# Reshaping a minibinder against a Burkholderia winged helix-turn-helix protein

The target was a winged helix-turn-helix domain-containing protein from Burkholderia.

Target sequence: MIQIGTLSVDFEQRDIRRQGASLRIGARALDILEVLHRASGSVVSKDDIMDAVWPGLIVEENRLQVHVATLRKALGTSRDLIKTVPGRGYLLVACASPGHRLDQ

Starting minibinder: SEYLAIAESLFSEAELEMLRSMYEELKDMSPEEIREAVKGMGLSDEALEDFGIYLGFLVLDREEKGEDPSKYRKVLRVVFRVEDEQEAAQQ

Predicted starting complex, target first:
């Protein structure tokens, strides 16, 4: 489990929780969150996100936008951790709590 | 479908009914009529985003079922355009 704002996330087990309660946001939203998380605060272009989440498919930008909006809603008061960088893509503000992953 | 279950987990029953009522009001309008109506509602950025999420999951649900999503998609595209315009105006 890692902490991303108000969410506790386990990307390997595909488990996401808020305040200990399981949260349902969908597989694509979780895939997007993982892409942004692995970029460590760097901007990920819309095309790169779509290639990672929907490989080999051409999908409308609205599909990406729906799932990003879903992530922001799940983050609640931490919604600003996901930033839209106009003309470039999205980033997730890097969470600096390396000591909190007890016994990493 | 999975998408309807996600929407039910994200929104209260009261919120879902309000969002459905908003869609029903707009669904038969032209895109420009929808744009004017949505702007006239005076929605916060969050409320507009919630409407986009709701419509987006209904589009995805209809696509998965092989049903026609075009009325939902029409409204969704306008809602996202208005959202983008509202964010730009706050710069």
């Amino acid at each position: 489990m890692i902490q991303i704002g108000t969410l506790s996330v386990d990307f390997e087990q595909r488990d996401i929780r808020r305040q200990g309660a399981s949260l349902r946001i969908g597989a694509r939203a979780l895939d997007i969150l993982e892409v942004l998380h692995r970029a460590s605060g760097s901007v990920v272009s819309k095309d790169d996100i779509m290639d990672a989440v929907w490989p080999g498919l051409i999908v409308e930008e609205n599909r990406l936008q729906v799932h990003v909006a879903t992530l922001r809603k799940a983050l609640g008061t931490s919604r600003d951790l996901i930033k839209t960088v106009p003309g470039r893509g999205y980033l997730l503000v890097a969470c600096a709590s390396p000591g909190h992953r007890l016994d990493q | 479908s999975e998408y309807l279950a996600i929407a039910e987990s994200l929104f209260s029953e009261a919120e879902l009914e309000m969002l459905r009522s908003m869609y029903e009001e707009l669904k038969d309008m032209s895109p420009e009529e929808i744009r004017e109506a949505v702007k006239g509602m005076g929605l916060s950025d969050e409320a507009l985003e919630d409407f986009g999420i709701y419509l987006g999951f209904l589009v995805l649900d209809r696509e998965e079922k092989g049903e026609d999503p075009s009325k939902y998609r029409k409204v969704l595209r306008v809602v996202f355009r208005v959202e983008d315009e509202q964010e730009a105006a706050q710069q």

Every structure and binding effect described here came from computation rather than measurement.

## The face opposite target residues 60 to 73

The first design carried L76E, in the binder's helix 5, and was predicted to perform worse than the starting sequence, our initial baseline. Leucine had only grazed the target's V66, whereas glutamate lay against the target's N62 and hydrogen-bonded to it. That bond may not have repaid the cost of pulling a charged group out of water.

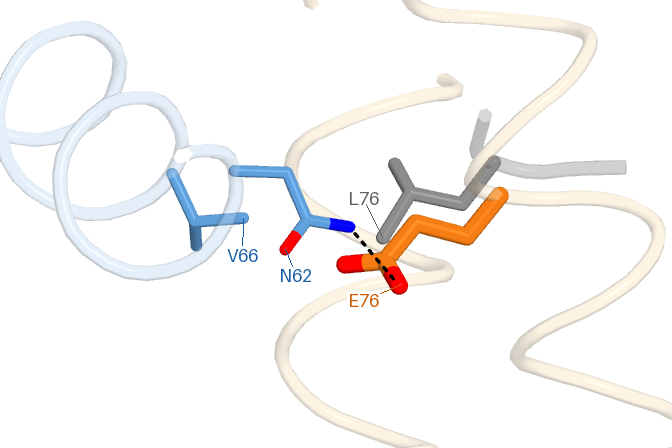
L76E beside target N62 and V66, with the old side chain in gray, the new one in orange and target residues in blue. The close-ups each come from a single predicted structure, whose polar contacts are dashed; some don't hold up in repeat predictions, and the text doesn't count them.

With I53H in helix 4, predicted affinity fell sharply. Isoleucine had rested on the target's A69, T70 and K73. Histidine kept A69 and T70 and added hydrogen bonds to T70, but let go of K73. Binder L10 gained contact with target T70 and A74, while binder F80 lost target V66. This patch seemed to favor a nonpolar side chain over extra hydrogen bonds.

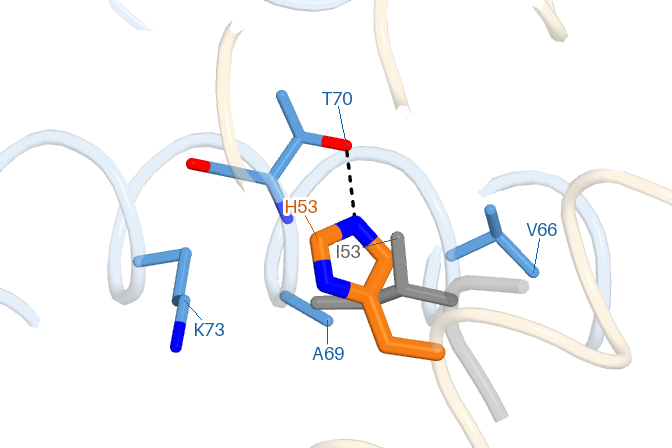
I53H with target V66, A69, T70 and K73.

Next came F11S, in the loop after helix 1, and modelled binding deteriorated badly. The phenylalanine ring had lain against target K73, which serine hardly reached. Lysine has a long hydrocarbon stem beneath its charged tip, and covering that stem was probably the ring's contribution.

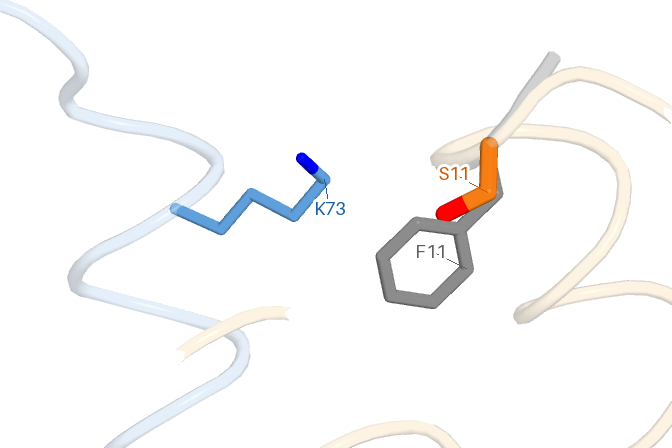
F11S next to target K73.

When F80Q went into helix 5, computed affinity fell. Phenylalanine had spread across target N62, Q65 and V66, while glutamine only brushed them. Binder I53 also lost target T70, although binder D50 settled against target K73. A flexible amide was apparently a poor stand-in for a broad, flat ring.

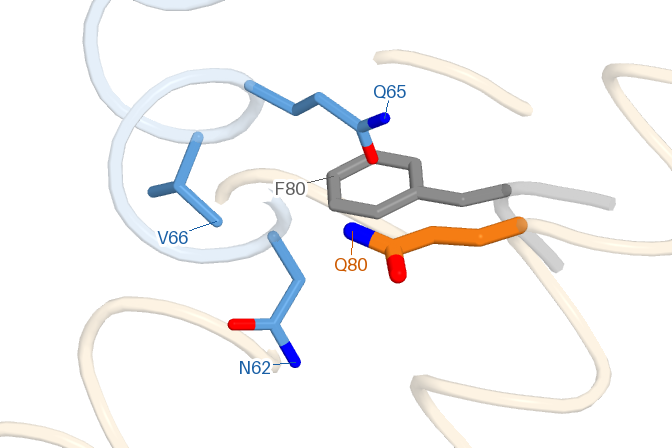
F80Q with target N62, Q65 and V66.

The predicted outcome for R77I, also in helix 5, was a large loss. Arginine had formed a salt bridge with target E60. Isoleucine, shorter and uncharged, managed only a faint touch on target N62, so the missing charge pair was the likely cause.

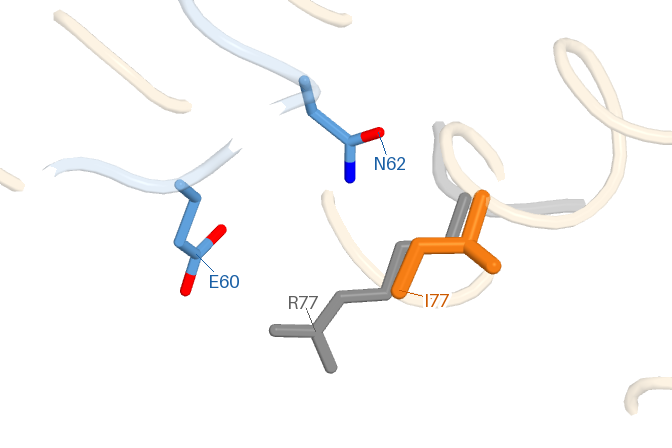
R77I near target E60 and N62.

## Along helices 4 and 5

Consider E49D, in helix 4: it was predicted to help binding. Glutamate had leaned on target A69 and formed a salt bridge with target R79. The shorter aspartate kept A69 but lacked the bridge in this model. Meanwhile, binder F57 gained target H67, and binder L76 closed onto target V66. The trimmed side chain may have let the surfaces fit more snugly. This design became the baseline.

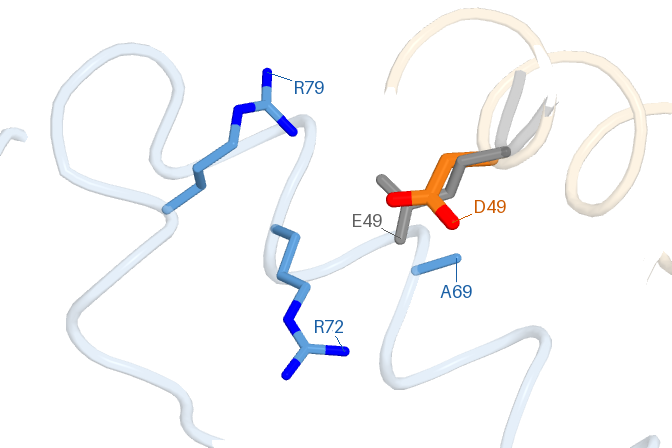
E49D with target A69, R72 and R79.

The L76I design was predicted to perform far worse than that new baseline. Leucine now sat firmly on target V66, but isoleucine only skimmed V66 and N62. The binder also lost contacts from D49 to target A69 and from F57 to target H67, along with its D84 hydrogen bond to target Q65. Isoleucine is just as greasy as leucine but branches closer to the backbone, which suggested that shape mattered here.

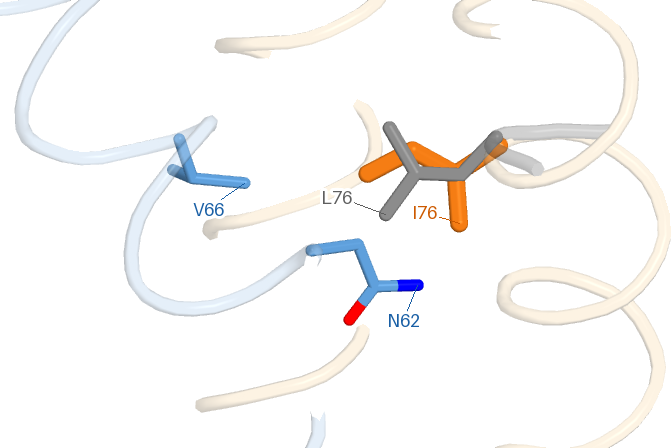
L76I beside target N62 and V66.

With D45S in helix 4, expected affinity held about steady. Neither side chain made lasting contact with the target, which fit the result. Elsewhere, binder D50 gained packing on target K73 while binder F57 lost target H67. The substitution was not kept.

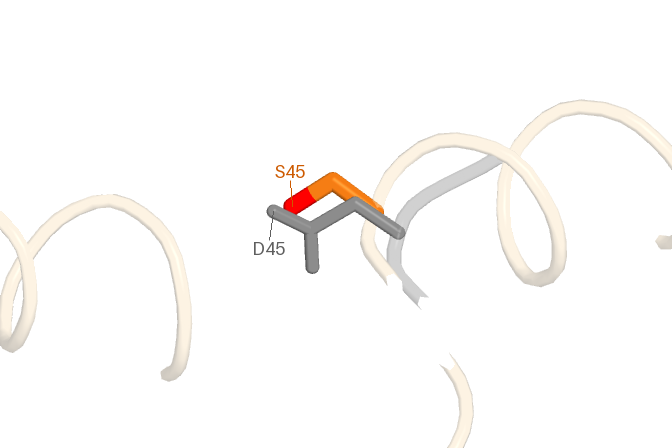
D45S, with no target residue close enough to be drawn.

For F80Y, modelled binding deteriorated steeply. Tyrosine adds only a hydroxyl, yet it held just target Q65 and gave up N62 and V66. Binder F57 and L76 also came away from target H67 and V66, respectively. Together with the glutamine result, this suggested a site suited to a ring with no polar group.

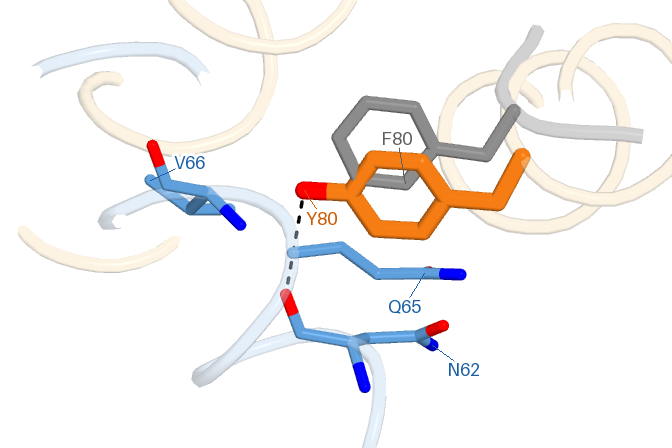
F80Y with target N62, Q65 and V66.

Putting E83Y into helix 5 raised predicted affinity. Glutamate had grazed target Q65, and tyrosine only lightly touched Q65 and R72, which explained little. The clearer change came a turn along the helix, where binder E87 now lay against target T84 and hydrogen-bonded to it, so the benefit may have been indirect. E83Y joined E49D in the baseline.

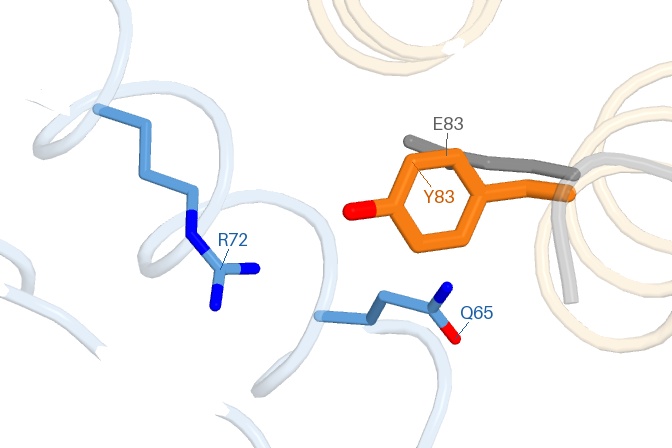
E83Y near target Q65 and R72.

## Helix 4 and its neighbors

The computed outcome for G52M, in helix 4, was a heavy loss. Glycine had sat just within reach of target V66, and methionine made only glancing contact with V66 and A69. Binder S9 gained packing on target R24, but binder F57 lost target H67, L76 lost V66, and E87 lost its hydrogen bond to T84. The added bulk may have wedged the surfaces apart.

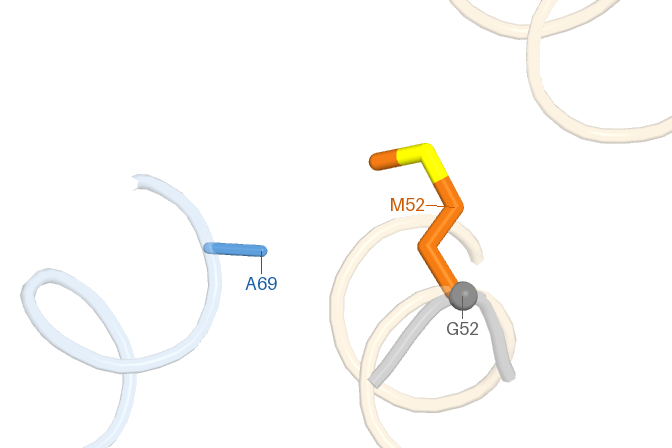
G52M beside target A69.

Then there was L60R, farther along helix 4, which was predicted to hurt binding. Leucine had rested against target R63. Arginine put a positive charge close to that positive residue, probably trading useful packing for repulsion.

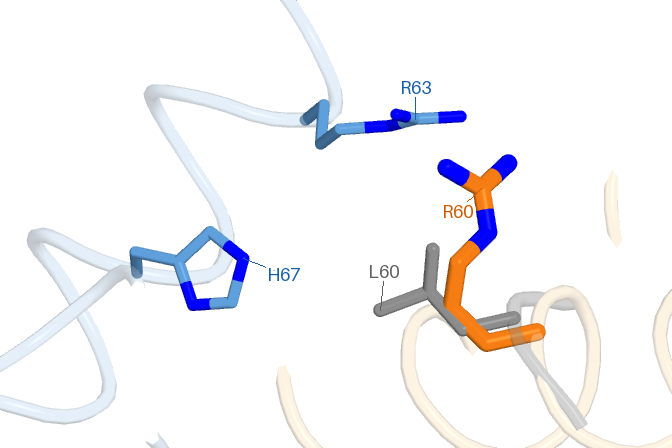
L60R with target R63 and H67.

A design combining D50Q, I53F and G56Y in helix 4 with D84H in helix 5 was predicted to perform far worse than the baseline. Previously, binder D50 had formed a salt bridge with target K73, I53 had covered A69, T70 and K73, G56 had grazed V66, and D84 had hydrogen-bonded to Q65. The new complex could not be modelled with confidence, leaving its contacts unknown. Crowding and lost polar partners were plausible causes, but no single substitution could be blamed.

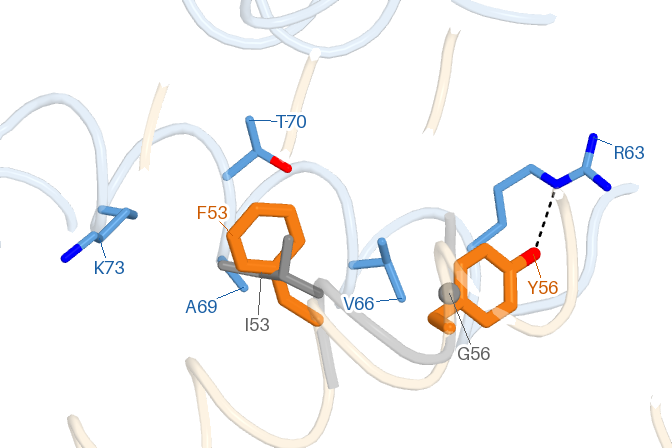
I53F and G56Y with target R63, V66, A69, T70 and K73.

## Helix 1 and the wider interface

With A7L and S9E in helix 1, plus R73N and E87L in helix 5, predicted affinity rose. Position 7 had no lasting target contact before or after. E9 kept serine's hydrogen bond to the backbone of target R24 and also lay against that residue. Binder R73 had hardly reached target E60, whereas N73 hydrogen-bonded to both E60 and N62. L87 stayed on target T84 but gave up the hydrogen bond.

Elsewhere, binder F57 traded target T70 for V66, binder L76 gained target N62, and binder I6 lost target G26. The credit belonged to the group, and all four substitutions entered the baseline.

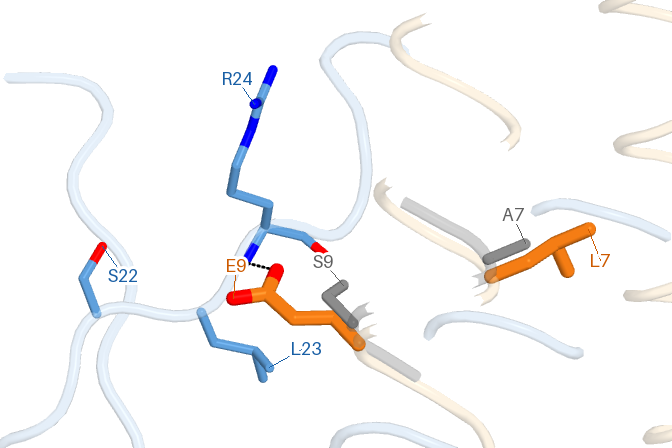
S9E and A7L near target S22, L23 and R24.

For E9K, E15R, E46D and L76V together, modelled binding deteriorated. In helix 1, K9 lost glutamate's hold on target R24, perhaps through charge repulsion. In helix 2, R15 lost a faint touch on target K73. In helix 4, D46 kept the salt bridge to target R79 but no longer packed against it. V76 only brushed target N62 and V66, echoing isoleucine. Packing from binder D50 to target K73 and from binder F80 to target N62 also disappeared. The individual effects could not be separated.

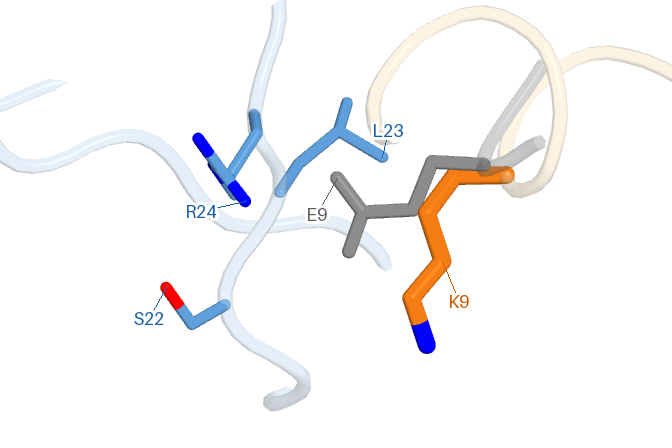
E9K near target S22, L23 and R24.

When G52T went into helix 4, computed affinity dropped sharply. Threonine packed against target V66 and A69, more than glycine had done. However, binder N73 lost its hydrogen bonds to target E60 and N62, and binder D50 lost packing on target K73. As with methionine, filling this space seemed to disturb contacts elsewhere.

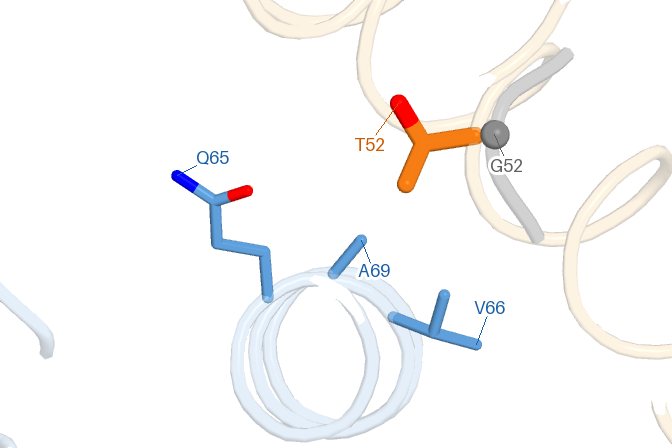
G52T with target Q65, V66 and A69.

## The assembled interface

The best design carried A7L, S9E, E49D, R73N, E83Y and E87L. It was predicted to bind far better than the start, with a confidently modelled interface in which binder D49 did form a salt bridge with target R79.

Final sequence: SEYLAILEELFSEAELEMLRSMYEELKDMSPEEIREAVKGMGLSDEALDDFGIYLGFLVLDREEKGEDPSKYNKVLRVVFRVYDEQLAAQQ

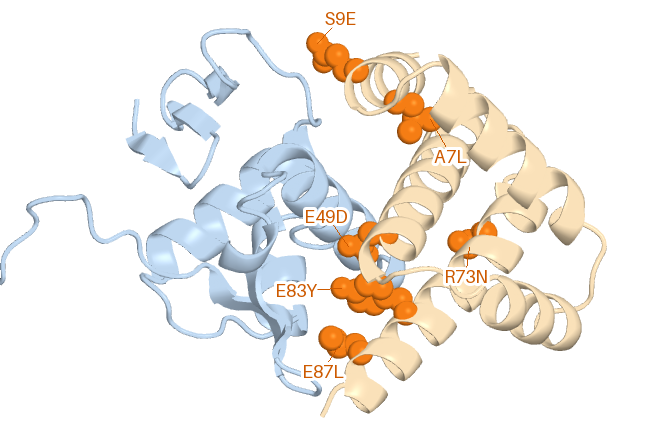
The whole final complex, with the target in pale blue, the binder in pale orange and side chains that differ from the start as orange spheres.

The predictions favored a closely fitted nonpolar center: binder I53 on target A69, T70 and K73, L76 and F80 around target N62 and V66, F11 on target K73, and L60 beside target R63. Glycine was preferred at binder position 52.

Around that center, the favored design matched the target's charges. Binder R77 paired with target E60, while binder E46 and D49 met target R79, D50 met K73, and E63 met R63. Binder E9, N73 and D84 supplied hydrogen bonds, L87 rested on target T84, and tyrosine beat glutamate at binder position 83.

The predictions argued against polar replacements at binder positions 11, 53, 76 and 80, branching near the backbone at 76, added bulk at 52, losing the arginine at 77, and positive charge beside target R63. A new local contact was often a poor bargain when it loosened the fit elsewhere.